The surface we looked at was a stretch of short helices and loops on a DUF6924 domain-containing protein from Mycobacteriales, where acidic side chains lay among asparagines and exposed hydrophobic groups. A 93-residue minibinder covered it, mainly with two helices. Every structure here, and every verdict on whether binding rose, fell or held, was computed rather than measured.

This was the target: MTRPALPDASVLIRTDYTDDVAWTELATAAQAPSEPDEFTANLVLVEGPAWDSISVDELLDQLGNSSTTYVFLADAESIAHPDHPILAVETSVVGRGQTVRVIASRMSSIENNLSLANMDFVEFVEGADADGVFRGF

And this was the starting binder: SDEDDAGLTPEQRERRAERRARLMKQAEERLEEHAELFEIIEEIEDPELKKRLLWILYFKVMVLYSARRGLDNPEFLERLRDLARRIKEELER

Computed backbone of the complex, before any changes:
Amino acid sequence: MTRPALPDASVLIRTDYTDDVAWTELATAAQAPSEPDEFTANLVLVEGPAWDSISVDELLDQLGNSSTTYVFLADAESIAHPDHPILAVETSVVGRGQTVRVIASRMSSIENNLSLANMDFVEFVEGADADGVFRGF
Amino acid sequence: SDEDDAGLTPEQRERRAERRARLMKQAEERLEEHAELFEIIEEIEDPELKKRLLWILYFKVMVLYSARRGLDNPEFLERLRDLARRIKEELER
Repeated sequence: MTRPALPDASVLIRTDYTDDVAWTELATAAQAPSEPDEFTANLVLVEGPAWDSISVDELLDQLGNSSTTYVFLADAESIAHPDHPILAVETSVVGRGQTVRVIASRMSSIENNLSLANMDFVEFVEGADADGVFRGF
Repeated sequence: SDEDDAGLTPEQRERRAERRARLMKQAEERLEEHAELFEIIEEIEDPELKKRLLWILYFKVMVLYSARRGLDNPEFLERLRDLARRIKEELER
């Protein structure tokens, strides 16, 4: 199955289409200024039926040899929980397929530091709580 | 915190401490990298290029500080604030 190419940006892909209101709430929260420093995640929102229920493995196959090093997915778990745990996926060769959940209110932390090459993806994995969800260092 | 420790076995506490130490070491390495970049940028003679790179570095330091402010290491946080201050002073010259 062929899907549209992803833009060269920090993308947040919608993969669950069961609740448009929850998706809108998630997308708003993910882009809201952080407290107290008021940094924002610079996200490009990606939607479309081709992305419905995409798995991590399918995403990695889609990316192939792309230079993209991370992607964010909003899936069923993301929209169901009020903290909106977004699935971050490492897509670089090193650590390919590694994941961590990031609550929407902390998206600026992971997006800003990955896009600026300030931190490696694994630092967010190691900074996650015991339940696998990153809520801040 | 006391609440976090109450539910952990000795092995779980040790793993948590080891993970936090690795995170702190990584953060310190990033601070050192930024400090080294600052020294390099200070030597740039082109004032427009120097200023642009100083602003980029300042932003990187502040984003790192924002992410790491939750770490229980006030000495580290003070070192980041000091680096940010030094960058801003150079920008104002």

Binder helix 1 ran past the target's Asn118, Asp120, Glu123 and Glu126. Helix 2 lay over the target's Phe39, Leu116, Met119 and Phe137, and the loop after it reached the target's Asp37. Each mutant was made from the best design so far, which I'll call the incumbent.

## Mutant 1: A67Q

In the A67Q mutant, predicted recognition of the target was far poorer. The binder's Ala67, on helix 2, had rested against the target's Phe137. With glutamine there, the complex could not be modelled with confidence, so we had no new contacts to explain the loss. The starting design stayed.

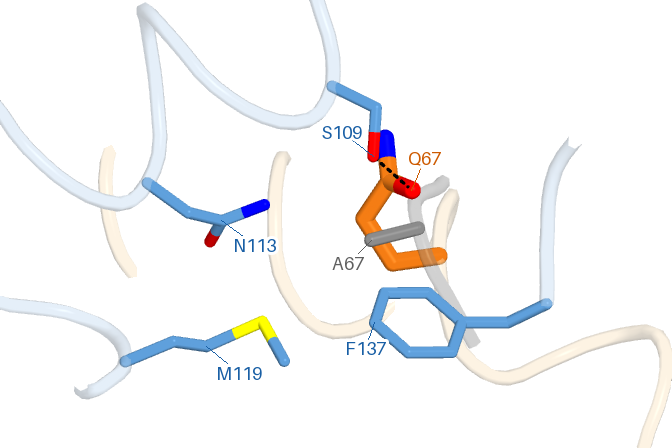
A67Q, with the old side chain in gray, the new one in orange, and target residues Ser109, Asn113, Met119 and Phe137 in blue. Dashes in these pictures mark polar contacts in a single prediction; the discussion ignores those that don't recur across predictions.

## Mutant 2: Q26K

Checked in silico, Q26K looked like an upgrade. On helix 1, Gln26 had hydrogen-bonded to the target's Glu126. Lysine gave that up, still leaned on the target's Glu123, and formed a salt bridge with its Asp120. A positive charge presumably suited so acidic a patch, and this mutant became the incumbent.

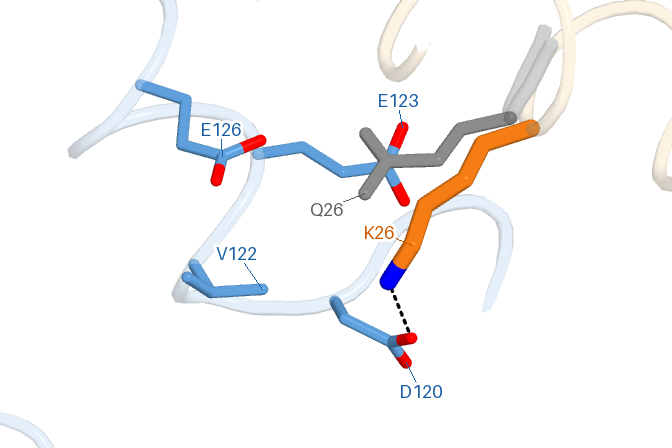
Q26K beside the target's Asp120, Glu123 and Glu126.

## Mutant 3: R68F

With R68F made, recognition was expected to improve. Arg68, at the end of helix 2, had paired with the target's Glu123 and lain against its Met119 and Phe137. Phenylalanine lost the salt bridge but kept both hydrophobic partners, while the binder's Arg30 and Leu64 also came against Met119. Better nonpolar packing apparently outweighed the lost charge pair, and R68F was carried forward.

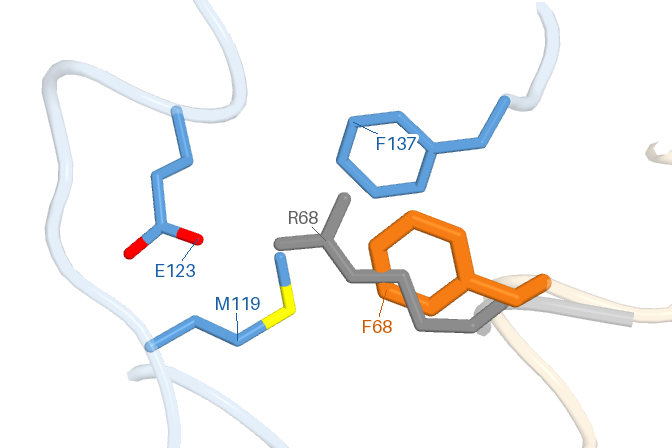
R68F with the target's Met119, Glu123 and Phe137.

## Mutant 4: A67D and L71Q

Together, A67D and L71Q were flagged for a possible gain in predicted affinity. Where alanine had only touched the target's Phe137, Asp67 also met its Met119 and hydrogen-bonded to its Ser109 and Asn113. In the binder loop, Gln71 largely let go of Phe137, which leucine had contacted. The new hydrogen bonds were the likelier cause, but neither mutation was tested alone. Both joined the incumbent.

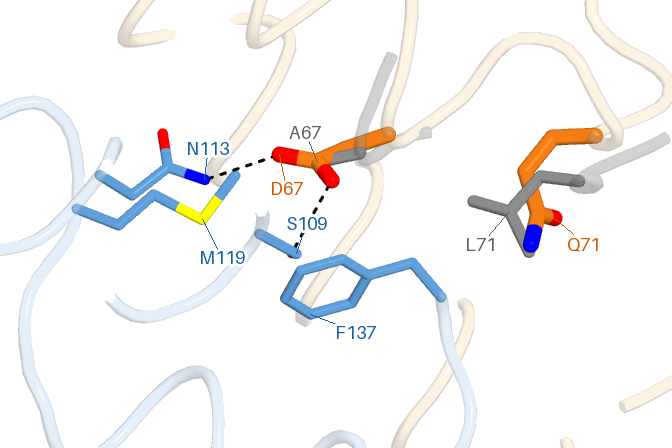
A67D and L71Q, shown with target Ser109, Asn113, Met119 and Phe137.

## Mutant 5: F59V and D67L

F59V with D67L made the design bind worse in the model. On helix 2, Phe59 had covered the target's Phe39, Asn112 and Leu116, whereas valine only grazed Leu116. The binder's Leu67 added packing against the target's Phe124 but could not hydrogen-bond to its Ser109 or Asn113. Either loss could have been responsible, and the incumbent stood.

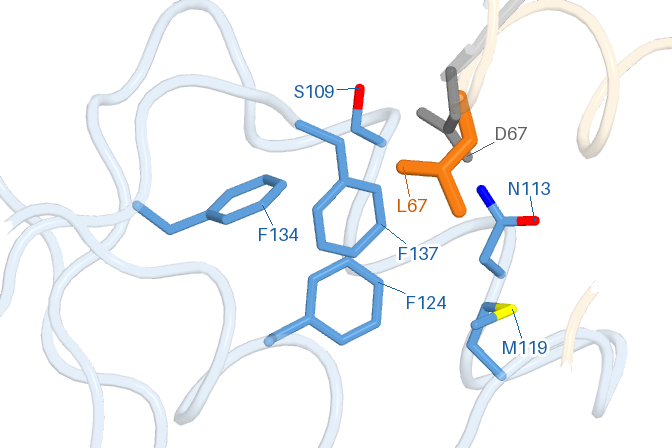
D67L among the target's Ser109, Asn113, Met119, Phe124 and Phe137.

## Mutant 6: F68V

With F68V in place, the binder was predicted to bind far worse. Its Phe68 ring had lain on the target's Phe137, and valine found no lasting partner. Being hydrophobic was evidently not enough; the side chain probably needed length to reach across. Phe68 stayed.

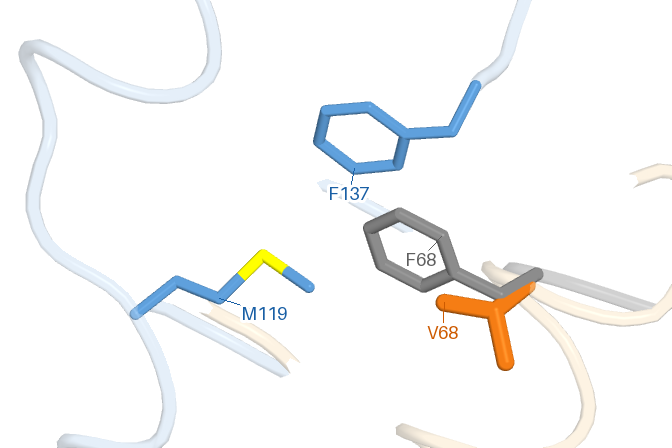
F68V opposite the target's Met119 and Phe137.

## Mutant 7: D4L

In the D4L mutant, computed recognition was intact. Asp4, in the binder's opening loop, had sat near the like charge of the target's Asp129. Leucine removed that pairing and touched both Asp129 and the target's Arg135. Perhaps the repulsion had cost little in a loop that could move. The mutation was not kept.

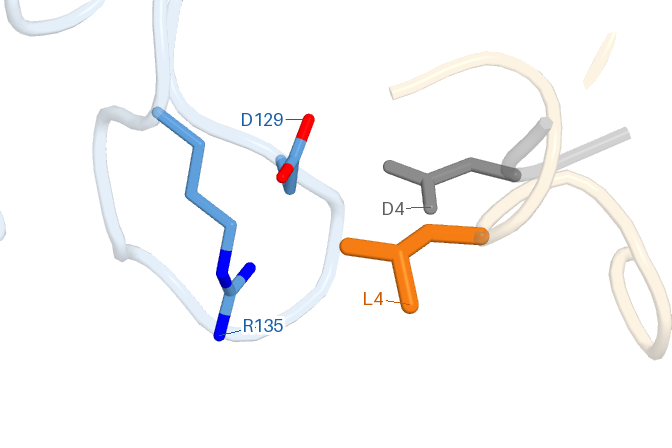
D4L near the target's Asp129 and Arg135.

## Mutant 8: L23K and R69F

On computation, L23K with R69F looked like a major downgrade. Leu23 on helix 1 had nestled against the target's Glu123, Glu126 and Phe137; lysine instead hydrogen-bonded to the backbone of its Gly127. In the binder loop, Phe69 still met the target's Pro36 but lacked arginine's salt bridge to its Asp37. With both anchors changed at once, we could not divide the blame. Neither mutation went forward.

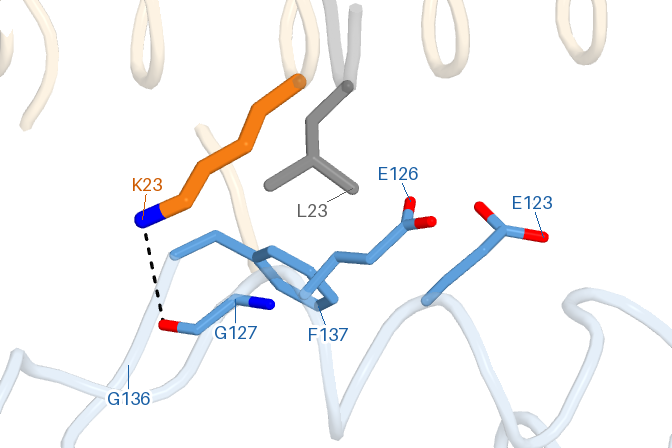
L23K with target Glu123, Glu126, Gly127 and Phe137.

## Mutant 9: R19N

After R19N, recognition was expected to continue much as before. Arg19 on helix 1 had both packed against the target's Glu126 and hydrogen-bonded to its backbone. Asparagine kept just the hydrogen bond, suggesting that arginine's length and charge were dispensable. The incumbent was unchanged.

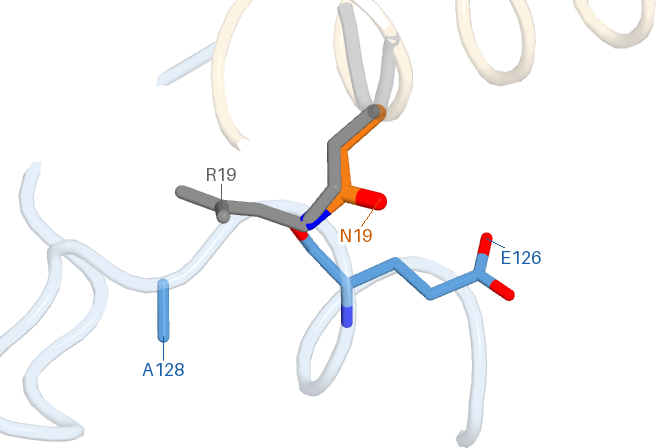
R19N beside the target's Glu126 and Ala128.

## Mutant 10: D67E

D67E registered as probably neutral for predicted affinity. Glutamate preserved aspartate's hydrogen bonds to the target's Ser109 and Asn113, although the binder's neighbouring Ser66 lost its bond to the target's Asp37. Since this longer acid fitted, size alone seemed a poor explanation for glutamine's failure, albeit in an earlier design. Asp67 remained.

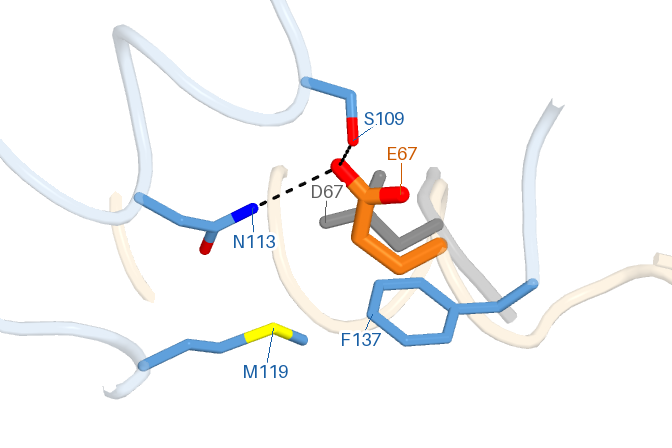
D67E among target Ser109, Asn113, Met119 and Phe137.

## Mutant 11: R19K

R19K left the modelled binding about the same. Lysine on helix 1 only brushed the target's Glu126, without arginine's hydrogen bond to the backbone. So even the bond that asparagine had preserved appeared to matter little. The incumbent kept Arg19.

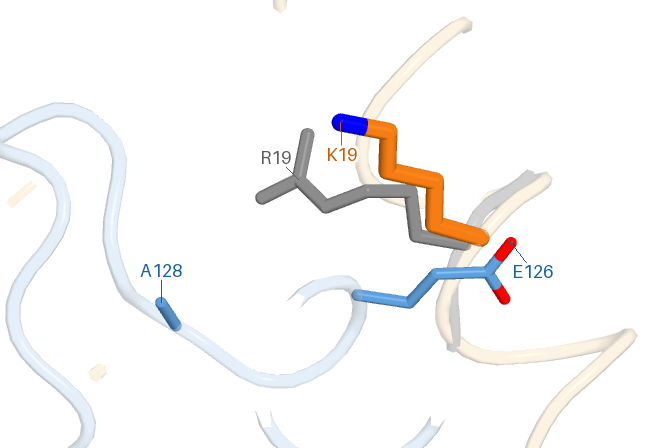
R19K near the target's Glu126 and Ala128.

## Mutant 12: R22L and M62E

With R22L and M62E in place, the binder plausibly bound about as well, by the model's estimate. On helix 1, Leu22 surrendered arginine's salt bridge to the target's Glu126. On helix 2, residue 62 scarcely reached the target's Phe39 in either form. A new salt bridge from binder Arg16 to target Asp129 may have compensated. Neither mutation was adopted.

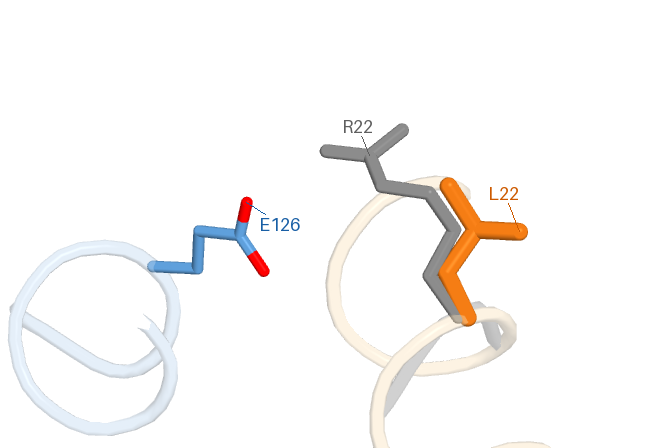
R22L opposite the target's Glu126.

## Mutant 13: K60L and S66Y

In the mutant carrying K60L and S66Y, both on helix 2, predicted recognition was poorer. Leu60 retained lysine's contacts with the target's Leu116 and Asn118, including a hydrogen bond made through the binder's backbone. Tyr66 lost serine's hydrogen bond to the target's Asp37, and the binder's Arg69 lost its salt bridge to that same acid. That hinted at disruption by the bulky tyrosine, without clearing K60L. The pair was dropped.

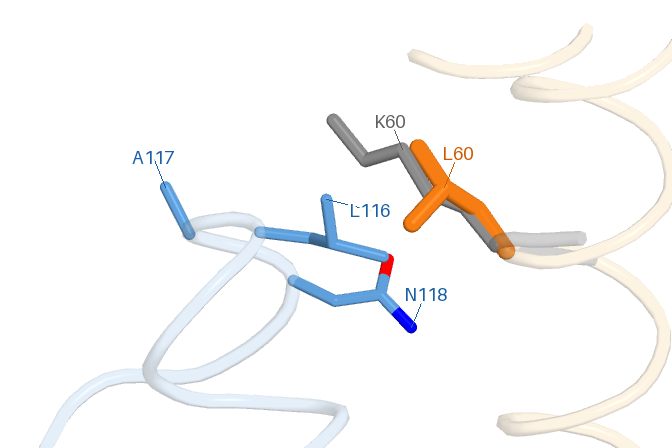
K60L against target Leu116, Ala117 and Asn118.

## Mutant 14: D4E and R22I

In silico, D4E with R22I looked like a wash. The binder's Glu4 gained a hydrogen bond to the backbone of the target's Ala130 but remained an acid next to its Asp129. The binder's Ile22, like leucine before it, made no stable contact, again suggesting that arginine's salt bridge was expendable. The incumbent held.

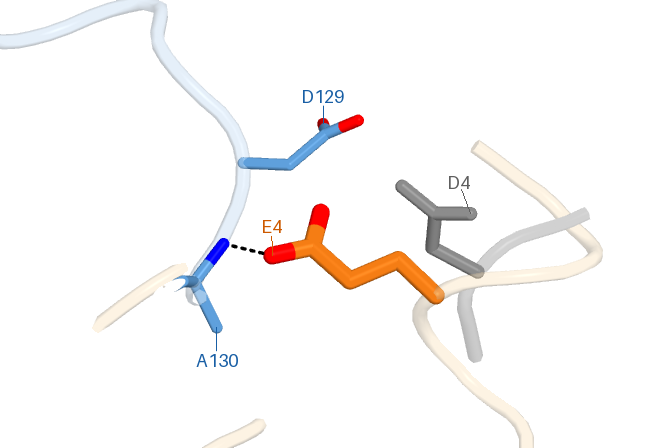
D4E beside the target's Asp129 and Ala130.

## Mutant 15: R30K and F59V

With R30K and F59V made, recognition was forecast to stay essentially unaltered. On helix 1, Lys30 lost arginine's salt bridges to the target's Asp120 and Glu123, but still bonded to the backbone of its Asn118 and lay against its Met119. The binder's Val59 again made little contact, while its Lys26, Leu64 and Phe68 gained packing on Met119. Tolerance of F59V here pointed toward D67L as the trouble in mutant 5, though compensation was possible. Nothing was carried forward.

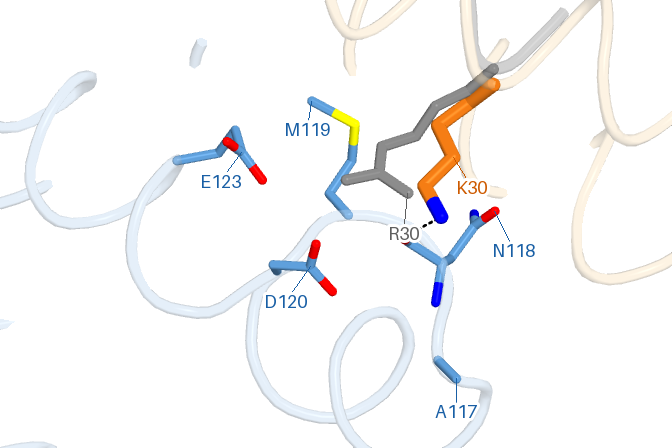
R30K with target Asn118, Met119, Asp120 and Glu123.

## Mutant 16: H34Y

H34Y drew a flag for a possible loss of computed affinity. His34 on helix 1 had hydrogen-bonded to the target's Asn118, and tyrosine did so too, adding some packing against it. The contacts therefore did not explain the decline. Histidine stayed.

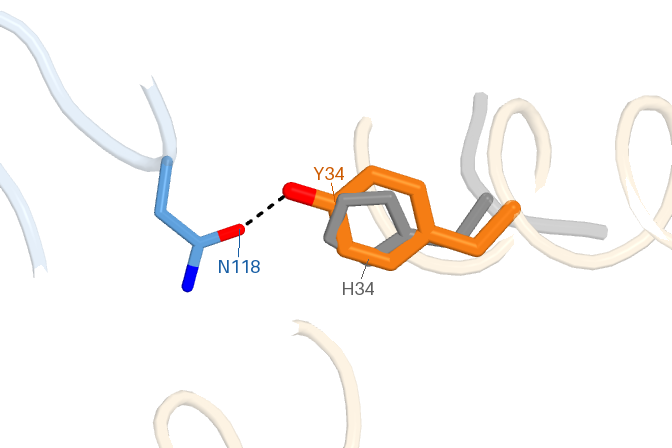
H34Y next to the target's Asn118.

## Mutant 17: F59W

F59W made no real difference to predicted binding. Tryptophan covered the same target residues as phenylalanine, namely Phe39, Asn112 and Leu116, and added a hydrogen bond to Asn112. This patch under helix 2 seemed to have room for a larger ring without rewarding it, and Phe59 remained.

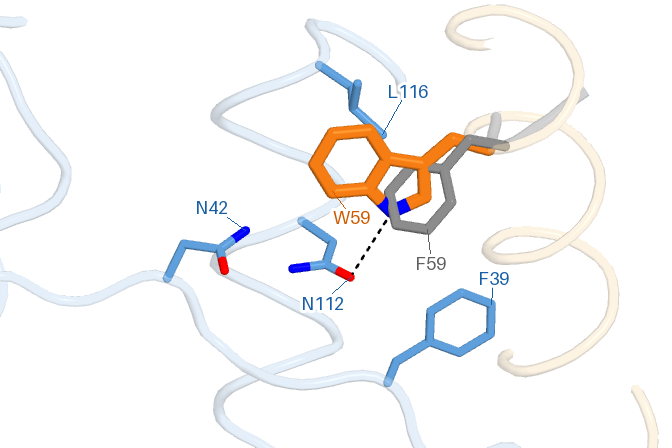
F59W over the target's Phe39, Asn112 and Leu116.

## Mutant 18: R30F and F59S

With R30F and F59S in place, the modelled binder bound far worse. Phe30 still touched the target's Asn118 but lost arginine's hydrogen bond and salt bridges, and the binder's His34 lost its own bond to Asn118. Ser59 hardly reached the target's Leu116. Given mutant 15, I suspected the loss of a positive hydrogen-bond donor at position 30, though serine at 59 may also have hurt. Both were discarded.

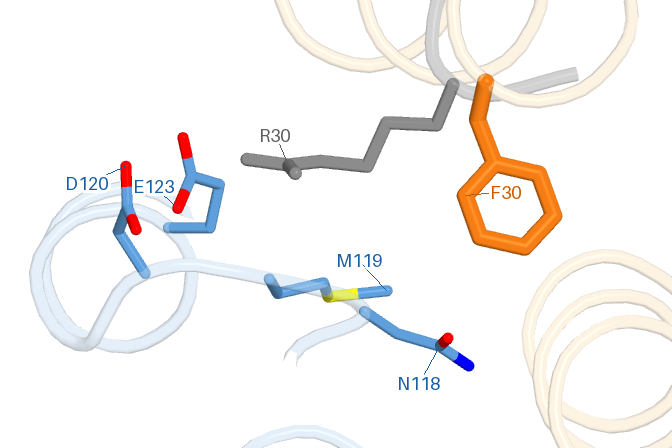
R30F among target Asn118, Met119, Asp120 and Glu123.

## Mutant 19: R19N and F59M

In the mutant combining R19N and F59M, predicted recognition was preserved. Asn19 again bonded to the backbone of the target's Glu126, while Met59 gave up the ring's broad contact and merely skimmed the target's Leu116. That was a further sign that position 59 did not need a ring. The incumbent stayed.

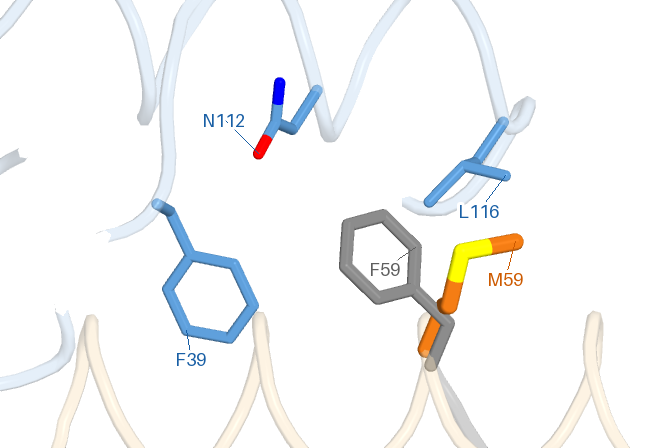
F59M with the target's Phe39, Asn112 and Leu116.

## The design and its lessons

The best design was mutant 4, which carried Q26K, A67D, R68F and L71Q. It was predicted to bind far better than the start, with a confidently modelled interface.

This was its sequence: SDEDDAGLTPEQRERRAERRARLMKKAEERLEEHAELFEIIEEIEDPELKKRLLWILYFKVMVLYSDFRGQDNPEFLERLRDLARRIKEELER

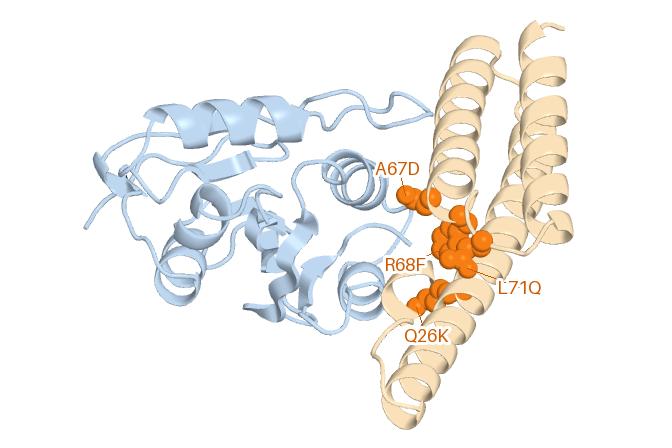
The whole final complex, with the target in pale blue, the binder in pale orange, and the side chains changed from the start as orange spheres.

So what did this target want? Along binder helix 1, the predictions favored positive side chains facing the target's acidic patch around Asp120 and Glu123: lysine at 26, and at 30 an arginine or apparently a lysine, either able to bond to the backbone of the target's Asn118. At the end of helix 2, they favored aspartate or glutamate at 67, accepting hydrogen bonds from the target's Ser109 and Asn113, and phenylalanine at 68, reaching its Phe137.

They also favored keeping the binder's His34 and, on the weaker evidence of paired mutations, its hydrophobic Leu23 and the Ser66 and Arg69 that held the target's Asp37. Binder positions 4, 19, 22 and 62 tolerated what was tried, and 59 accepted several hydrophobic side chains.

The clearest things to avoid were valine at 68, tyrosine at 34 and, at least in the starting design, glutamine at 67. Beyond those, the predictions argued against giving up the polar contacts at binder positions 30, 66, 67 and 69 for leucine or an aromatic ring, since every double mutant that did so fared worse.